Antibody Fv design against a lipoyl-binding domain

The antibody covers a patch of strands and loops on a lipoyl-binding domain-containing protein from Alphaproteobacteria, where acidic side chains lie beside exposed hydrophobic ones. Every structure here, and every gain, loss or lack of change, is computed rather than measured.

Target: MKIRVKVPKLGLTIEEVTLSSWEKNEGDSVAADEVIATVEGDKANFEVVSPAAGRLLQRVANVGDLVPIGGEIAIVEIG

Starting Fv: VH: EVQLVESGGGLIQPGGSLRLSCAASGLILSNFIMHWVRQAPGKGLEWVSVLYVRGPTLYADSVKGRFTISRNNSKNTLYLQMNSLRAEDTAIYYCARQGQYYLRSWGQGTLVTVSS VL: DIQMTQSPSSVSASVGDRVTITCRASQGIDNGVAWYQQKPGKAPQLLIYAASNLQSGVPPRFSGSGSGTDFTLTITSLQPEDFASYYCQQFDIRTGATFGGGTKVEIK

Co-folded model of the target and the binder:
């Protein structure tokens, strides 16, 4: 089963973020709630977590990409 | 089977200092967003502090300048250094692991009593 | 800072009753609300996240609803183990978390 990790709503006025860094590599095991990426919006860094335990299958976005709130950045394989 | 175990609470006089510890097992603590939350006897929950993996630490206004959140990665332990303690800091202190916008795993708490 | 105003502060109810607890945010927070149950002498436990999603293992008699500023936790048929305190919570990544004042559900 595959879960798509999306940029969460990070604040009332933030509509898009820049992907600043990956904290995990494709193929790594991830736990539920583990931080996998850092994004930047409106002068601050924010952290995106995996919603589930699994394996980071794909890093869909690249460092430097502008991603809207709700935009997909990664795929986690569960099971 | 994430486990969070707080320790270091006790009785202290006003103006004193304590350091609380939260030992973690079942997770690599440096990869998670971690919080301290407290609850005064008979009262509701009050957020105290958050430690991000890369982001800045944040504190409730009531503790800012007196409390410091930190961690030791080699010991897989979160800390809360509490200085200049006041009677109103009396509470059970919980550490908690954050999910996206919620606190998924909580420790059982450690009691801090600040009294003359 | 986002304030969470929770009501009622207490409710007396019988087994089998329907209980409704509300939280109002001081500004719009979309679906960014969690609900916790706390039994006496125990740590809080997550019931509901993102306003309406049940945490794993939570009985289906619990439900959450709302978006924007007004949020509701409902227990559709109270059981003896549901007599506890309940808290809503929001989290702003930039300013931290805020809890509602709590609701104590007591046996009538």

Antibody residues are marked HC (heavy chain) or LC (light chain) and numbered sequentially along each chain; unmarked residues are the target's. At the start, CDR-H1 lies against D33, E34 and V35, CDR-H2 reaches E23, V35 and E47, and CDR-H3 spans D33, P8 and V49. The light chain meets F46 and the loop from K9 to L12.

1. The first mutant is HC Y52R/G99Y. HC Y52 in CDR-H2 rests against E47, while HC G99 in CDR-H3 grazes D33 and V49. Predicted affinity is far lower than for the starting design, and no reliable pose emerges. A tyrosine may not fit in the glycine's space, but either replacement could be responsible.

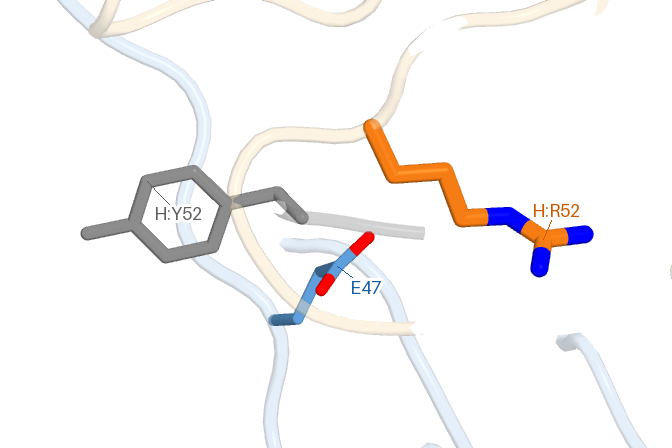
HC Y52R beside target E47, with the old side chain in gray, the new one in orange and the target in blue. Dashes in these pictures mark polar contacts in a single prediction; a bond that most other predictions lack is treated as absent in the text.

2. HC Q100M replaces a CDR-H3 glutamine lying against P8 and V49. The modelled interaction gets weaker. Methionine keeps V49 but loses P8, and LC Q27 leaves L12, although HC Y101 gains a hydrogen bond to the E47 backbone. The polar amide seems to suit this site better than a hydrophobic side chain.

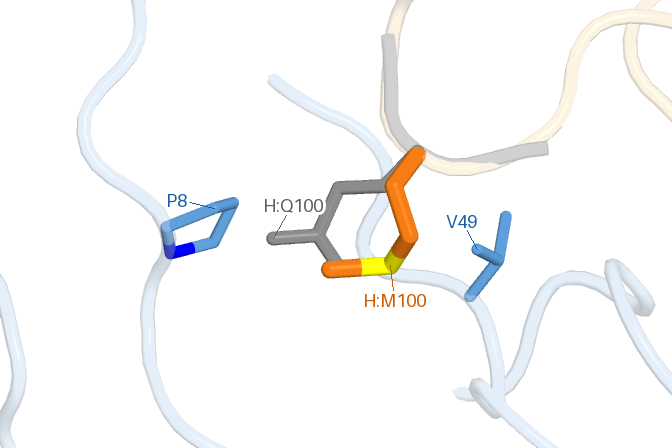
HC Q100M with target P8 and V49.

3. HC Y102D/LC R94S changes two peripheral residues: the CDR-H3 tyrosine brushes D33, and the CDR-L3 arginine brushes L12 and D42. The pair is predicted to impair binding. Neither new residue holds a contact, and the added net negative charge is plausibly unwelcome near the target's aspartates.

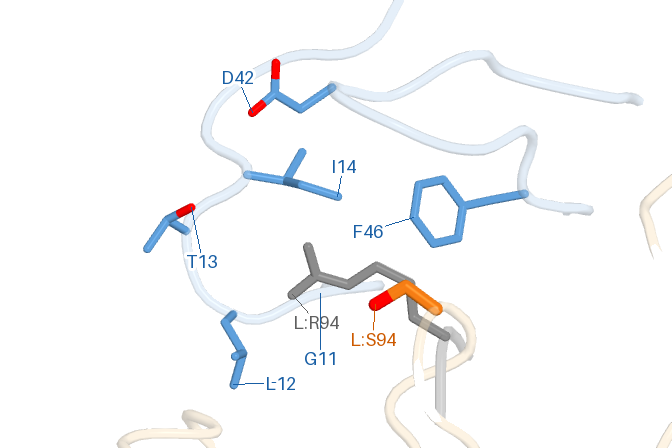
LC R94S with target residues including L12, D42 and F46.

4. HC R97N/Y101R moves a positive charge along CDR-H3. HC R97 forms a salt bridge with D33 and a hydrogen bond to the A32 backbone, and HC Y101 touches P8. Predicted affinity is about the same, so the starting design stays. The asparagine hydrogen-bonds to D33 and the new arginine lies against K9, perhaps offsetting what is lost.

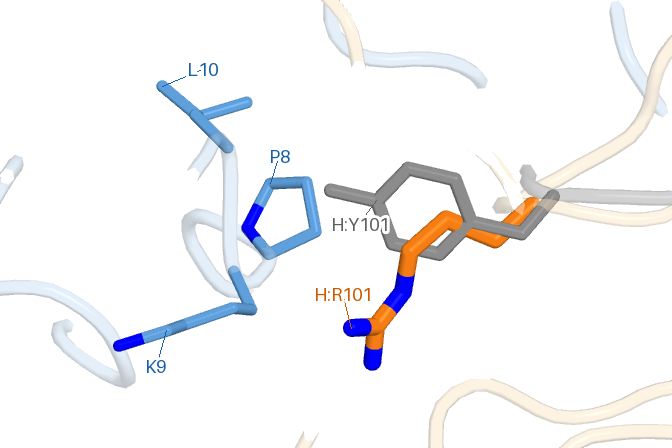
HC Y101R with target P8, K9 and L10.

5. HC G55L replaces a CDR-H2 glycine whose only contact is a backbone hydrogen bond to E47. The modelled interaction gets stronger, and this mutant becomes the running best. Leucine keeps that bond and settles against T38, N45, F46 and E47, while LC Q27 loses L12. Burying more of the strand surface probably explains the gain.

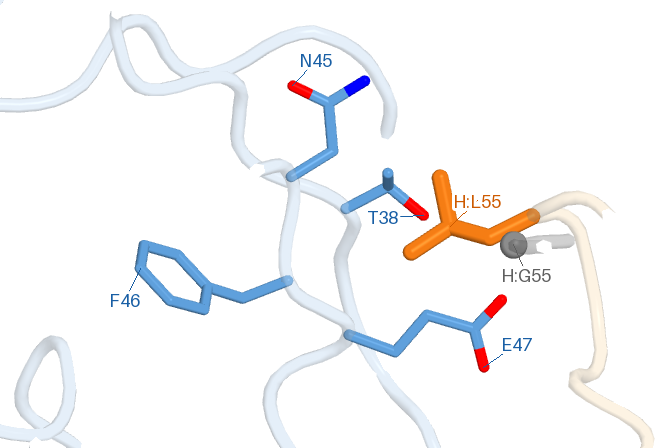
HC G55L with target T38, N45, F46 and E47.

6. HC G99E/R104D alters the CDR-H3 glycine near D33 and V49, along with an arginine salt-bridged to D33. It is predicted to destabilize the complex severely, leaving no trustworthy pose. The likely cause is repulsion, since carboxylates now crowd an aspartate that has lost a positive partner.

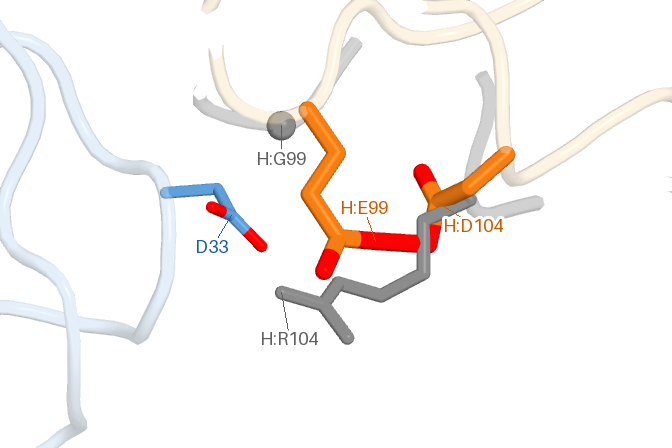
HC G99E/R104D with target D33.

7. HC N31H/F32K lies in CDR-H1, where the asparagine hydrogen-bonds to E34 and pairs backbones with V35, and the phenylalanine covers D33 and E34. Predicted affinity is lower. The new residues keep the same neighbours, but the hydrogen bond to E34 goes, and HC L55 slips off T38. Losing the phenyl ring may matter, though this mutant cannot separate the replacements.

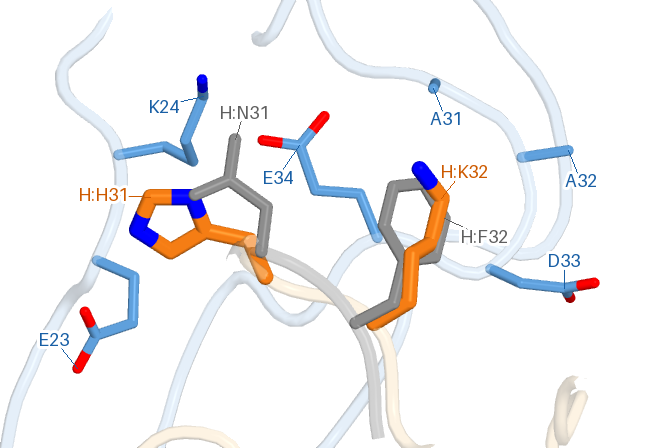
HC N31H/F32K with target residues including D33 and E34.

8. HC L55G/LC I93G removes the leucine on the strands and a CDR-L3 isoleucine that contacts A44 and F46. The modelled interaction weakens. HC G55 retains only its backbone bond to E47, and LC G93 scarcely reaches F46. HC R54 also loses a hydrogen bond to S21, while HC Y102 gains one to D33. Lost hydrophobic packing is the simplest reading.

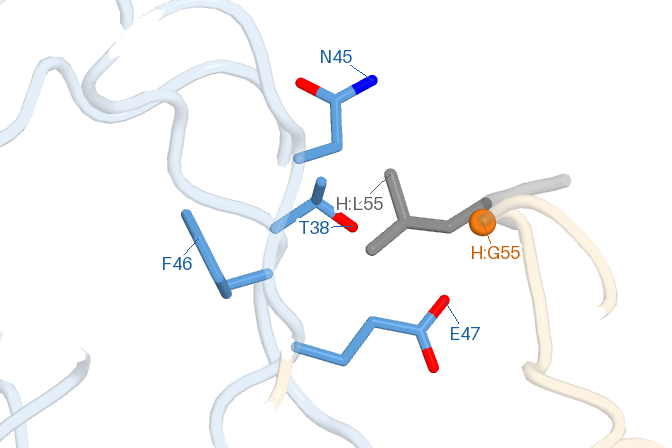
HC L55G with target T38, N45, F46 and E47.

9. HC R54H replaces the CDR-H2 arginine that bridges to E23, hydrogen-bonds to S21 and leans on T38. This is predicted to impair binding. Histidine hydrogen-bonds to E23 and keeps the backbone bond to E47, but the salt bridge and the S21 and T38 contacts disappear. The site appears to need arginine's reach and charge.

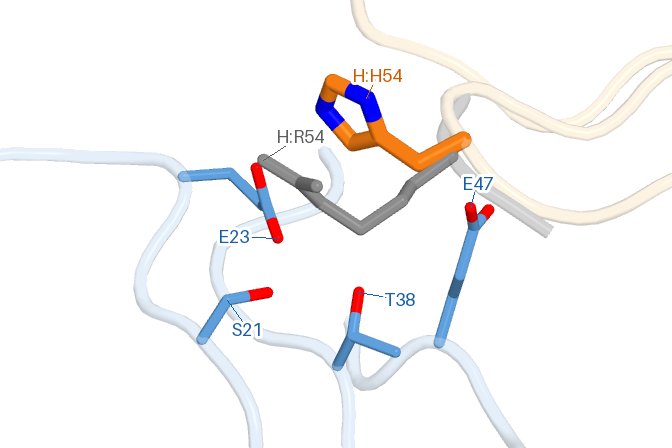
HC R54H with target S21, E23, T38 and E47.

10. HC Q100F/LC G32E changes the glutamine on P8 and V49 and a CDR-L1 glycine with no lasting contact. Predicted affinity falls. The glutamate reaches K9 and hydrogen-bonds to the backbone of L10 and G11, yet phenylalanine holds only V49, and LC I93 leaves A44. Losing the glutamine may outweigh the new light-chain contacts.

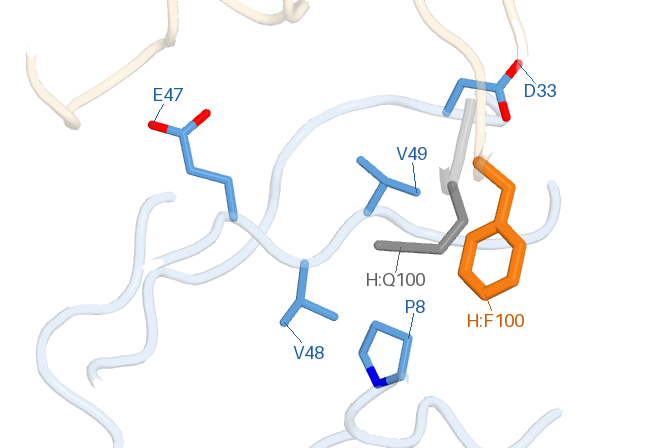
HC Q100F with target residues including P8 and V49.

11. HC Y52V/L55Q replaces the tyrosine against E47 and the leucine across the neighbouring strand surface. The modelled interaction gets much weaker, with no dependable pose to inspect. A smaller residue at one site and a polar one at the other probably undermine CDR-H2 packing.

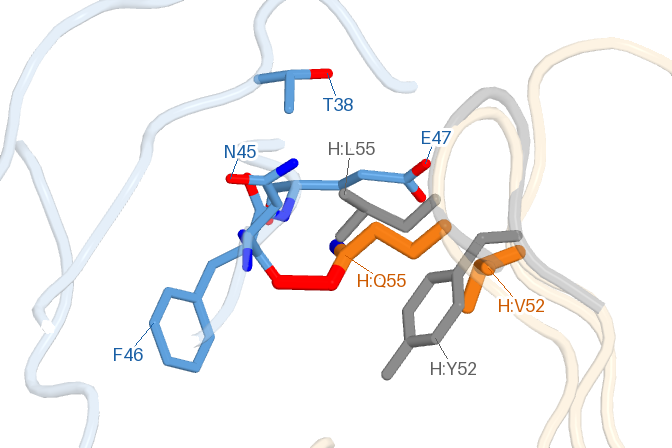
HC Y52V/L55Q with target T38, N45, F46 and E47.

12. HC R104K/LC I93Y changes an arginine paired with D33 and the isoleucine on A44 and F46. The pair is predicted to stabilize the complex, and both replacements join the running best. Lysine preserves the salt bridge, tyrosine contacts L10 and F46, and HC Q100 gains a hydrogen bond to the E47 backbone, though HC R97 loses packing against D33. The ring may fill the hydrophobic patch better, but its contribution is not isolated.

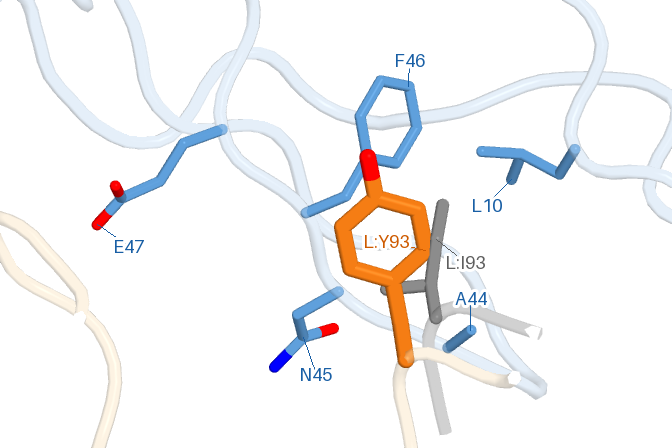
LC I93Y with target residues including L10, A44 and F46.

13. HC N31K replaces the asparagine bonded to E34 and V35. Predicted affinity is essentially unchanged, and the replacement is not kept. Lysine sits near the like-charged K24 and loses the E34 hydrogen bond, but retains the packing and the backbone bond to V35. Nearby, HC V53 takes over packing against E23 from HC R54. The E34 bond seems dispensable, which casts suspicion on HC F32K in mutant 7.

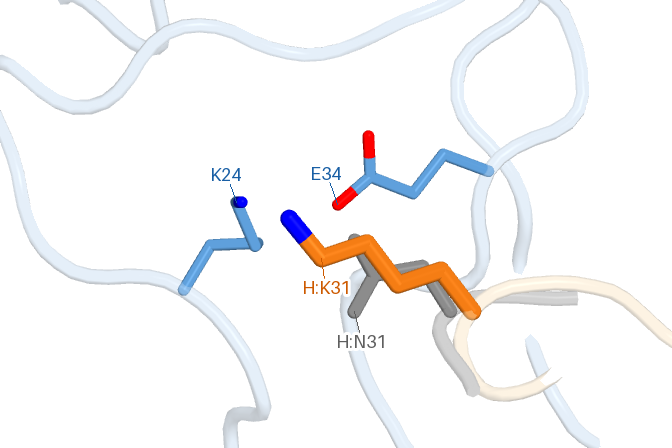
HC N31K with target K24 and E34.

14. HC L55G/Q100G removes the leucine on the strands and the glutamine, which touches P8 and V49 and bonds to the backbone of E47 and V49. This is predicted to impair binding greatly, and no pose can be trusted. Stripping side chains from both CDR-H2 and CDR-H3 probably costs packing and loosens the loops.

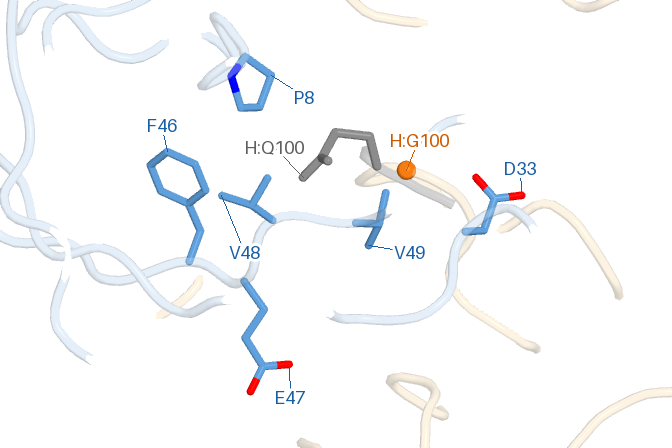
HC Q100G with target residues including P8, E47 and V49.

15. HC Y101L/LC D92N changes a tyrosine now resting on L10 and a CDR-L3 aspartate without a persistent contact. Predicted affinity is higher, making this the running best. Leucine keeps L10, asparagine just brushes L12, and LC Y93 gains contact with E47. These small shifts explain little, though removing a negative charge may help against an acidic target.

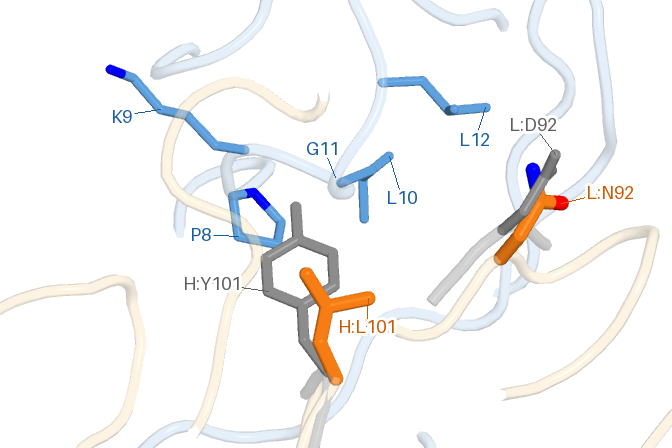
HC Y101L/LC D92N with target residues P8 through L12.

16. HC Q100F, now alone, replaces the glutamine that touches P8 and bonds to the backbone of E47 and V49. The modelled interaction becomes far weaker. Phenylalanine lies against P8 and L10 but cannot make those bonds. LC Y93 loses its packing with E47 and LC R94 its bond to the K43 backbone, while LC D30 picks up G11. The amide probably anchors CDR-H3 to the strand.

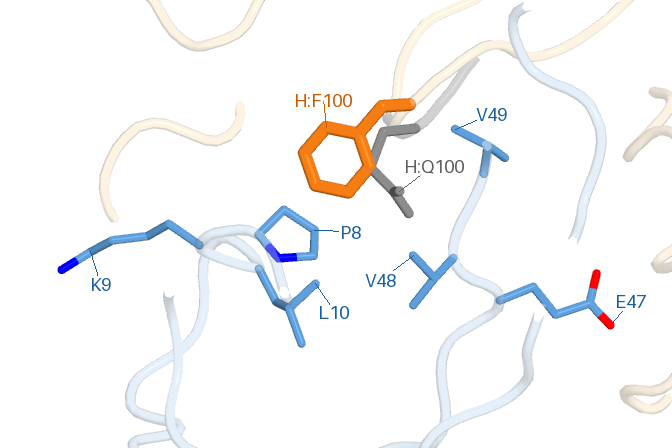
HC Q100F with target residues including P8, L10, E47 and V49.

17. HC Y52E/K104R replaces the tyrosine on E47 and the lysine bridged to D33. It is predicted to destabilize the complex markedly. Arginine keeps the salt bridge, but glutamate puts a negative charge against E47, and LC Y93 and LC R94 lose their bonds to the target backbone. Since earlier designs accommodate this arginine, repulsion from the glutamate is the likelier cause.

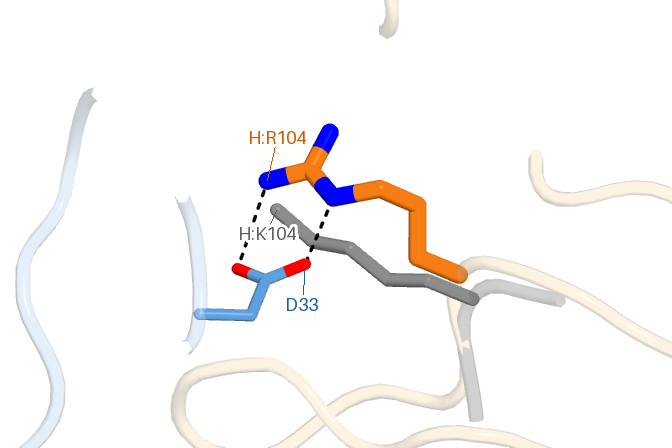
HC K104R with target D33.

18. HC R54Q/L101D changes the arginine engaging S21, E23 and E47 and the leucine on L10. Predicted affinity is much lower. The antibody shifts on the target, neither new residue keeps a stable contact, and LC R94 loses its bond to K43. Breaking a salt bridge and placing a carboxylate by a hydrophobic residue may both contribute.

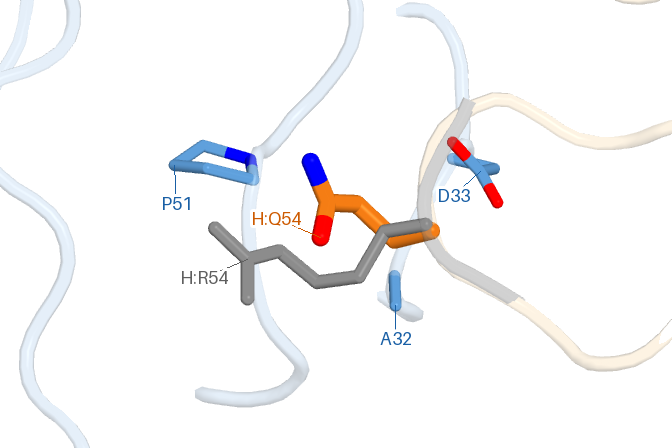
HC R54Q with target A32, D33 and P51, the old binder superimposed on the new pose.

The best design overall is mutant 15, carrying HC G55L/Y101L/R104K and LC D92N/I93Y. Its predicted affinity is far higher than that of the starting design, and its interface is modelled with confidence.

Final Fv: VH: EVQLVESGGGLIQPGGSLRLSCAASGLILSNFIMHWVRQAPGKGLEWVSVLYVRLPTLYADSVKGRFTISRNNSKNTLYLQMNSLRAEDTAIYYCARQGQLYLKSWGQGTLVTVSS VL: DIQMTQSPSSVSASVGDRVTITCRASQGIDNGVAWYQQKPGKAPQLLIYAASNLQSGVPPRFSGSGSGTDFTLTITSLQPEDFASYYCQQFNYRTGATFGGGTKVEIK

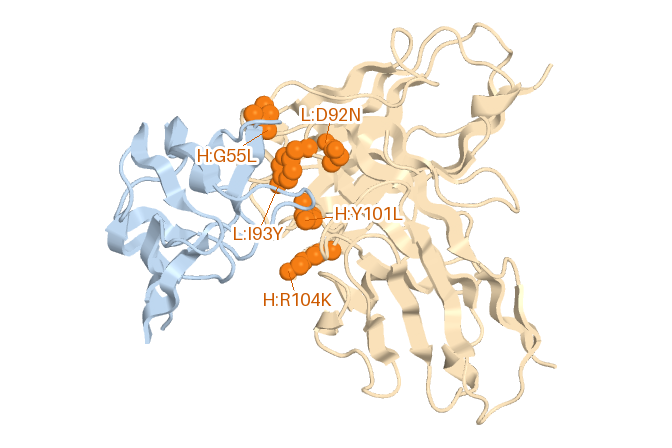
The final complex, with the target in pale blue, the antibody in pale orange and side chains that differ from the start as orange spheres.

Against this target, the predictions favor a binder that grips the strand from N45 to V49. CDR-H2 supplies backbone hydrogen bonds to E47, with tyrosine at HC 52 and a hydrophobic leucine at HC 55, while glutamine at HC 100 bonds to the strand's backbone. Around that core they favor positive partners for the acids: arginine at HC 54 for E23, and lysine or arginine at HC 104 for D33. Phenylalanine at HC 32, leucine at HC 101 against L10, a neutral residue at LC 92 and tyrosine at LC 93 against F46 also fit, though the evidence comes from paired replacements. HC 31 and HC 97 appear more tolerant.

The predictions disfavor acidic residues facing D33 or E47, hydrophobic replacements for HC Q100, a shorter neutral residue at HC 54, and trimming the packing side chains to glycine.